A binder at this site on the DUF4406 domain-containing protein from Bacteroidota had to meet two kinds of chemistry at once. Nonpolar side chains from a helix, a strand and a loop offered surface to bury, but among them lay a histidine, small polar side chains and exposed backbone. Covering such polar groups costs them their water, a loss that new hydrogen bonds can repay.

Target sequence: MGTQQKPVKVYIAGKVTGLPIHETTLKFGDAQMKLKAAGFEPINPLQVVNDWHCTWPQAMRKCIAALMTVDAVYVLPCSGNSKGASIEMHLCASLGIPLFATLKGLKDEFKPR

Starting 74-residue minibinder: SFKEFFSEMYKLVKNGESDEALRILSKVFGSIDGIILIQLLKNMATLDLDDPEDKKEFKEVFEFLLDFAKFIKQ

The binder approached mainly through its helices 3 and 4. Each candidate was made from the current lead, the best design so far, and compared with it. Every structure, gain, loss and tie here was a computational estimate, and none was measured.

## Candidate 1: I32L, L40K and D67E

The changes I32L, L40K and D67E were flagged as probably binding far more loosely than the starting design. In that design, binder I32 rested against target H90, L40 grazed target A101, and D67 lay against target G80. The candidate yielded no reliable bound structure, so it had no new contacts to inspect. A lysine charge near nonpolar surface was a plausible liability, but the three effects could not be separated.

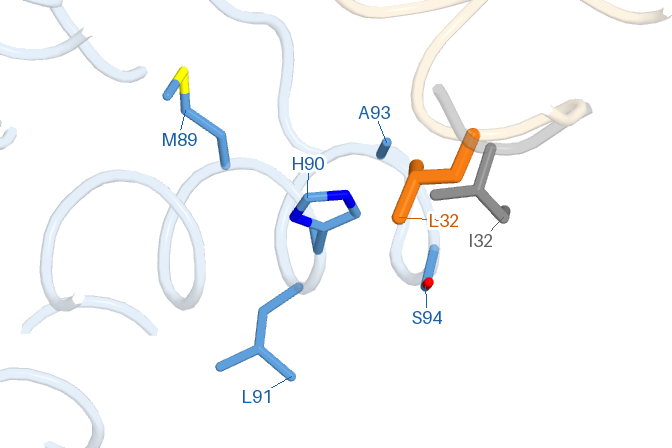
I32L near target M89, H90 and A93, with the variant laid onto the earlier design's pose; in close-ups the old side chain is gray, the new one orange and the target blue. Throughout, dashed lines are the polar contacts of just the one model drawn; the text follows the consensus of the predictions, so the two can differ.

## Candidate 2: L40F

For L40F, the predicted verdict was strongly destabilizing for binding. On helix 3, the ring reached target V75, L99 and A101, well beyond the leucine's light touch. However, binder I32 and D33 both lost target H90, and N43 lost its hydrogen bond to the target's T102 backbone. Helix 4 picked up target S82 and S86, but the added bulk seemed to have unsettled more useful contacts than it created.

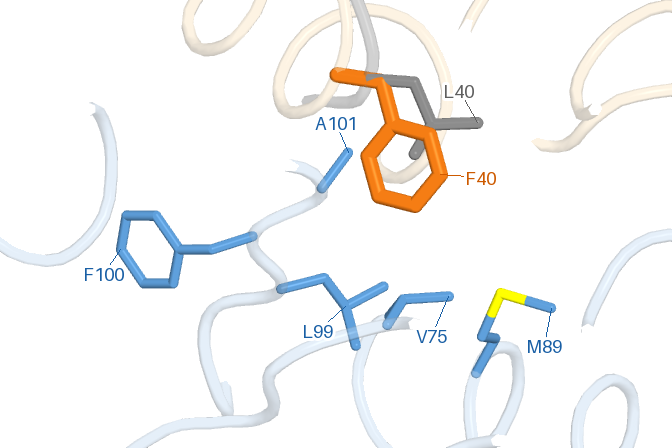
L40F beside target V75, L99 and A101.

## Candidate 3: I36N

As far as predicted binding went, I36N was highly detrimental. From helix 3, isoleucine had nestled among target M89, H90, A93 and L99. With asparagine, no trustworthy complex emerged. An amide is costly to remove from water, and this largely nonpolar patch probably offered little in return.

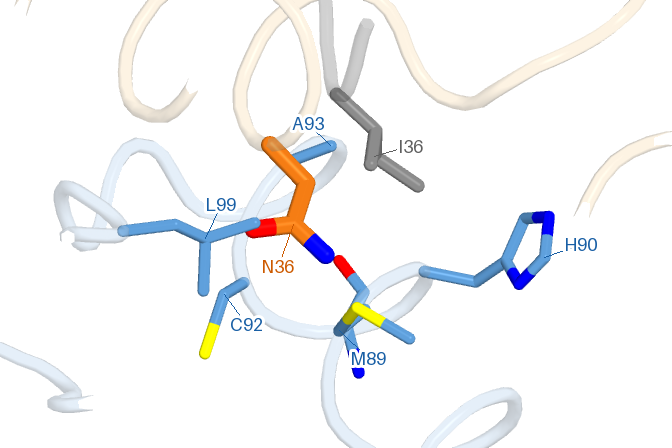
I36N near target M89, H90, A93 and L99, with the variant laid onto the earlier design's pose.

## Candidate 4: D33F, L47F and E60F

With D33F, L47F and E60F, modelled engagement of the target waned sharply. Binder D33 had hydrogen-bonded to target H90, the loop residue L47 had touched target T102, and E60 had lain against target P77. The candidate could not be placed dependably. Phenylalanine could not supply D33's hydrogen bond, though crowding by any of the new rings might also have contributed.

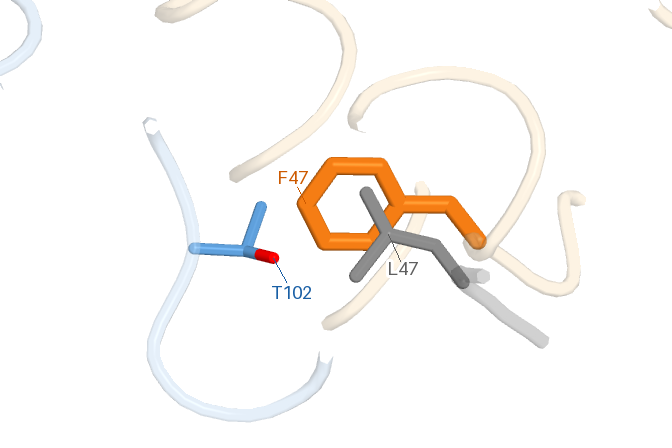
L47F beside target T102.

## Candidate 5: F64L

F64L was flagged as probably tighter than the current lead. On helix 4, phenylalanine had contacted target V75, P77, S79, G80 and M89. Leucine kept V75, P77 and S79 but gave up G80 and M89. The smaller side chain may have let the helix settle more comfortably, though the contacts alone did not explain the gain. F64L was carried forward.

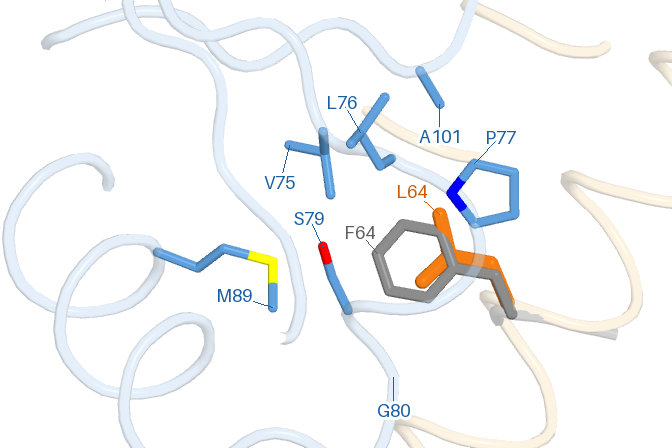
F64L among target V75, P77, S79, G80 and M89.

## Candidate 6: I32K, N43S and L64F

The combination of I32K, N43S and L64F was judged roughly neutral for predicted binding. Binder K32 traded contact with target H90 for a hydrogen bond to S94. S43 kept hydrogen bonds to the target loop at A101 and T102, while F64 regained target G80 and M89. Since phenylalanine at 64 had been the poorer choice alone, the other changes may have offset it. The lead stayed as it was.

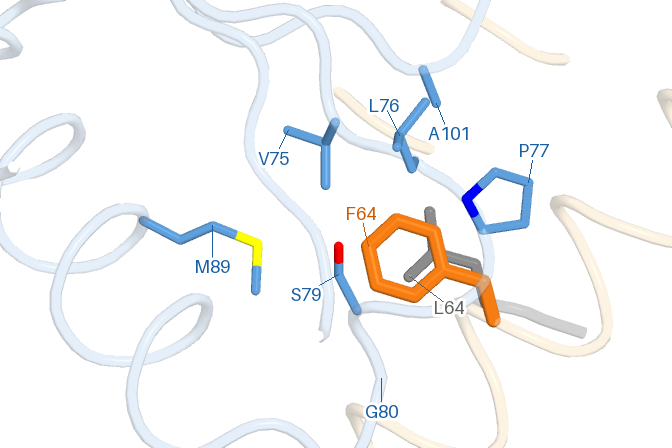
L64F among target V75, P77, S79, G80 and M89.

## Candidate 7: N43I

For binding the target, N43I was predicted to be severely detrimental. On helix 3, N43 had touched target F100 and A101 and hydrogen-bonded to the backbone of A101 and T102, as well as to T102's side chain. With isoleucine, no credible binding arrangement was found. Its branched hydrocarbon probably crowded the loop while leaving those polar groups without a partner.

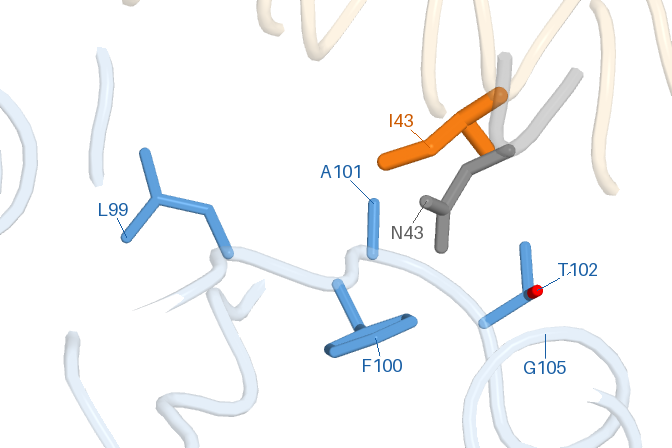
N43I beside target F100, A101 and T102.

## Candidate 8: I32L, L40F and F62M

With I32L, L40F and F62M, predicted engagement intensified. Binder L32 kept target H90 and extended to A93 and S94, while F40 met target V75, M89 and A101. Position 62 made no lasting target contact with either residue. Binder T46 gained a backbone hydrogen bond to target K104, although N43 lost its bonds to T102.

L40F had fared very badly alone. Here it touched M89, which F64L had vacated, so room left by one change may have accommodated another. No change could take sole credit, and all three entered the lead.

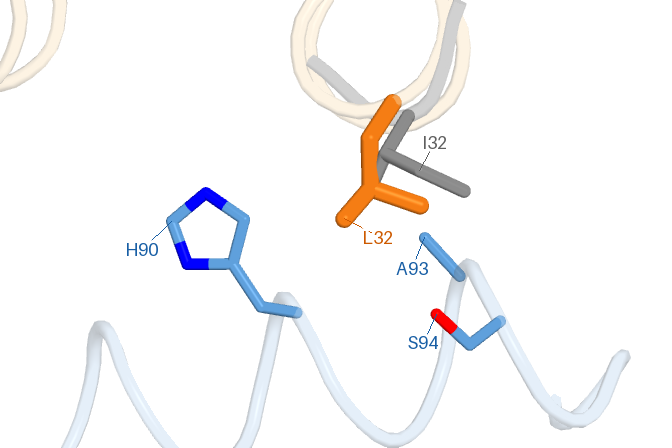
I32L beside target H90, A93 and S94.

## Candidate 9: L32F, L64F and F68L

Together, L32F, L64F and F68L were flagged as probably looser than the current lead. Binder F32 retained target A93 and S94, and L68 retained M89, but both lost H90. F64 added target G80, and F40 gained L99 and F100. Uncovering the histidine and restoring bulk at 64 were both plausible costs. The changes were dropped.

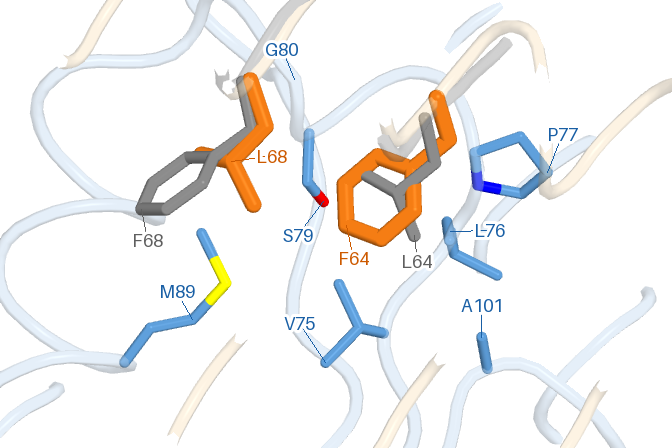
L64F and F68L with target V75, P77, G80 and M89.

## Candidate 10: L32F, Q39W and D67Q

For L32F, Q39W and D67Q, the computed verdict was strongly destabilizing. On helix 3, W39 spread across target P98, L99 and F100 but lost the glutamine's hydrogen bond to the L99 backbone. Binder F32 again missed target H90, Q67 added N81, and E60 left P77. Although N43 recovered its bonds to target T102, that evidently fell short. The lost backbone bond was one possible cause among several.

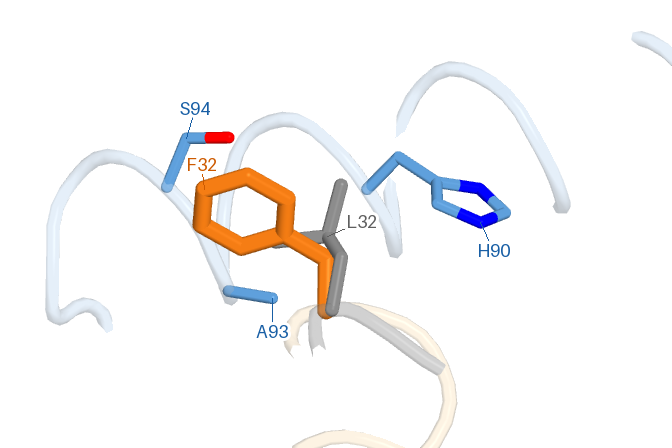
L32F beside target H90, A93 and S94.

## Candidate 11: N43D and F71Y

As far as modelled binding went, N43D with F71Y was about neutral. Binder D43 kept the hydrogen bond to the target's A101 backbone and added one to that of T102, as suits a carboxylate facing backbone NH groups. On helix 4, Y71 kept target N81 and S86 but lost K83. Either both changes mattered little or they cancelled, and neither was kept.

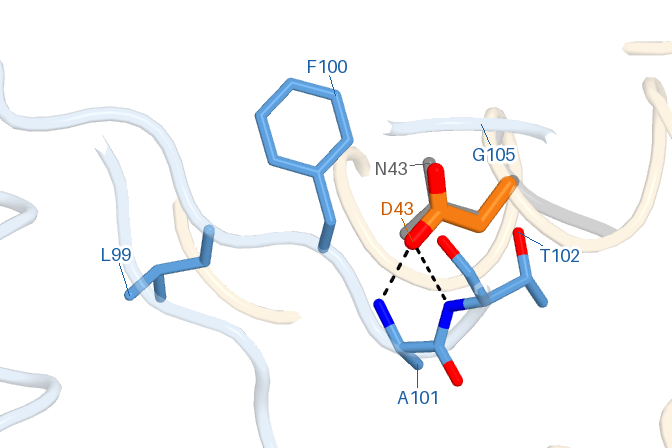
N43D beside target F100, A101 and T102.

## Candidate 12: N43S and I72Q

With N43S and I72Q, engagement was predicted to strengthen. Binder S43 held the A101 backbone bond and formed another, through backbone, with target T102. Nearby, binder T46 exchanged its bond to target K104 for bonds to T102 and the G105 backbone, perhaps because the shorter serine allowed a closer approach. On helix 4, I72 had lacked a regular partner, whereas Q72 hydrogen-bonded to target S86.

These polar gains apparently outweighed binder F40 losing target A101 and F68 losing H90. Both changes were carried forward, their separate shares unknown.

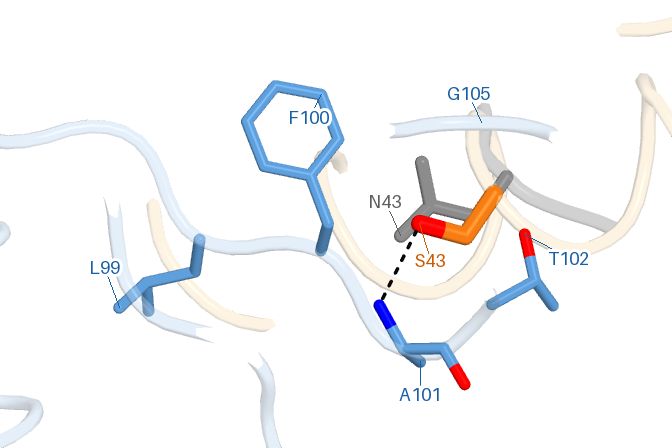
N43S beside target A101, T102 and G105.

## Candidate 13: I36R and F71Y

I36R with F71Y was flagged as probably far looser than the current lead. Binder R36 still touched target M89, H90 and L99 but lost A93, and Y71 kept N81 while losing S82 and K83. F71Y had appeared in a neutral pair, so suspicion fell mainly on arginine. Like asparagine before it, it brought a strongly hydrated group to a largely nonpolar patch.

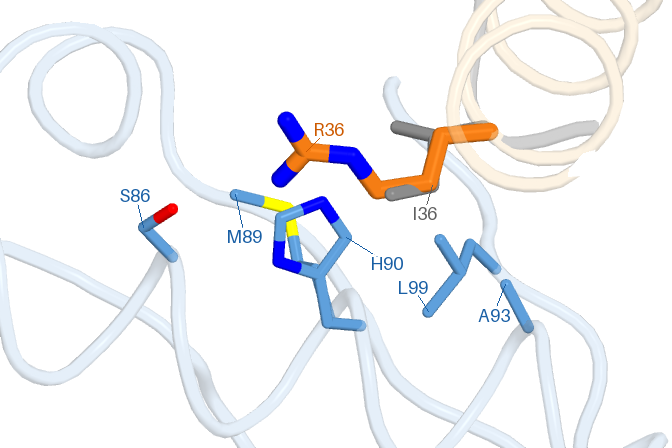
I36R among target M89, H90, A93 and L99.

## Candidate 14: D67N

The predicted verdict on D67N was essentially neutral. On helix 4, asparagine kept the contact with target G80 and added N81. The negative charge therefore seemed dispensable here, and the extra contact brought no clear benefit. The lead retained D67.

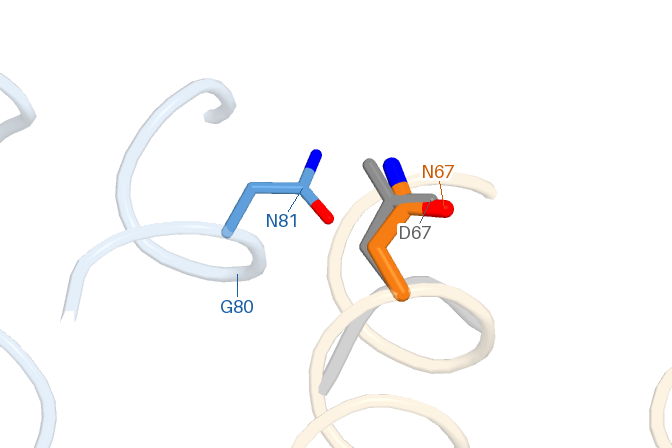
D67N beside target G80 and N81.

## Candidate 15: D33Y

For expected binding, D33Y was highly detrimental. The tyrosine on helix 3 leaned against target H90 without the aspartate's hydrogen bond, and binder Q72 lost its bond to target S86. Binder F40 gained target A101 and F68 gained G80, yet these additions apparently could not replace the lost polar pairings.

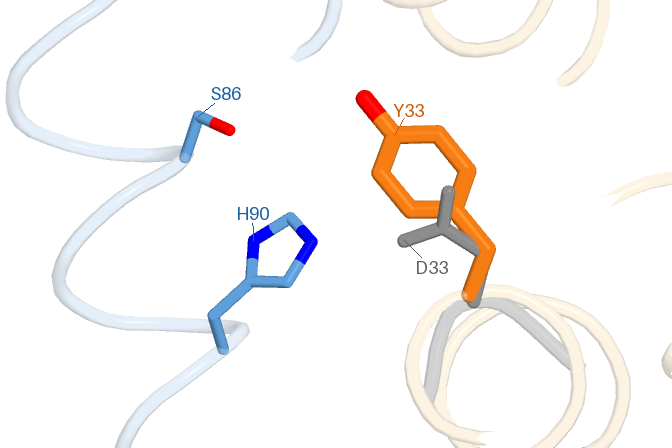
D33Y with target H90 and S86.

## Candidate 16: D33H and E57K

With D33H and E57K, modelled engagement persisted almost unchanged. Binder H33 both touched target H90 and hydrogen-bonded to it, and F68 regained contact with that residue. On helix 4, K57 lay against target T102 as glutamate had, despite the reversed charge. The contrast with tyrosine suggested that position 33 could accept a ring if the hydrogen bond survived. Neither change was adopted.

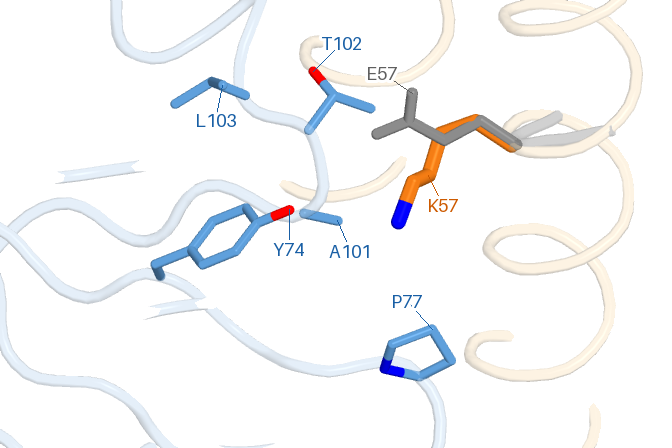
E57K near target P77, A101 and T102.

## Candidate 17: F40L

F40L was flagged as probably indistinguishable in binding from the current lead. Leucine kept target V75 but lost M89, while binder S43 gained target F100 and T46 lost its bond to the G105 backbone. The ring thus appeared unnecessary in this setting, a caution against crediting it for candidate 8. The lead retained F40.

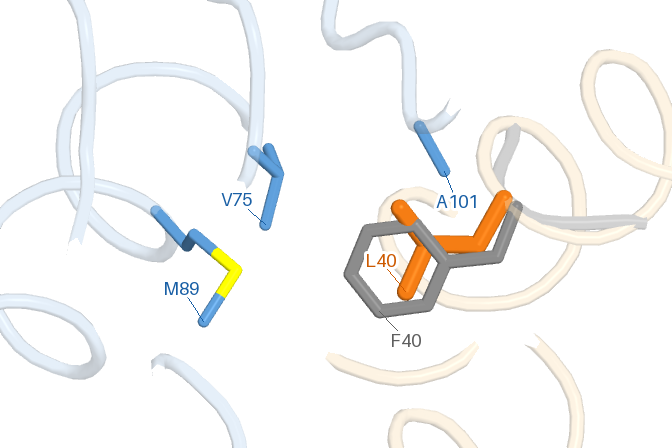
F40L beside target V75, M89 and A101.

## What the predictions favored

The best design was candidate 12, carrying I32L, L40F, N43S, F62M, F64L and I72Q. Its interface was modelled with confidence, and it was predicted to bind far better than the start.

Final sequence: SFKEFFSEMYKLVKNGESDEALRILSKVFGSLDGIILIQFLKSMATLDLDDPEDKKEFKEVMELLLDFAKFQKQ

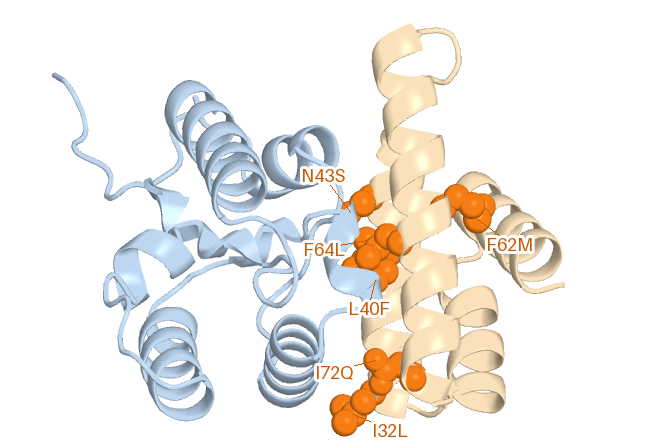
The whole final complex, with the target pale blue, the binder pale orange and side chains that differ from the start as orange spheres.

The predictions favored a nonpolar center of moderate bulk. Binder position 36 suited isoleucine against target M89, H90, A93 and L99. Position 64 preferred leucine to phenylalanine beside target V75 and P77. Position 40 accepted either in the final background, but the ring fared very badly in the starting design, which had F64.

Around that center, they favored specific hydrogen bonds. Position 43 needed a compact polar side chain, such as serine, asparagine or aspartate, facing the target's A101 and T102 backbone. Position 33 needed a partner for target H90, such as aspartate or histidine. The best design also paired binder Q39 with the L99 backbone, T46 with T102 and G105, Q72 with S86, and D54 with K104 in a salt bridge, though none of these was tested alone. Charge seemed to matter little at binder positions 57 and 67.

The features to avoid were polar or charged side chains at 36, a branched hydrocarbon at 43, and aromatic bulk that added contact at the expense of hydrogen bonds.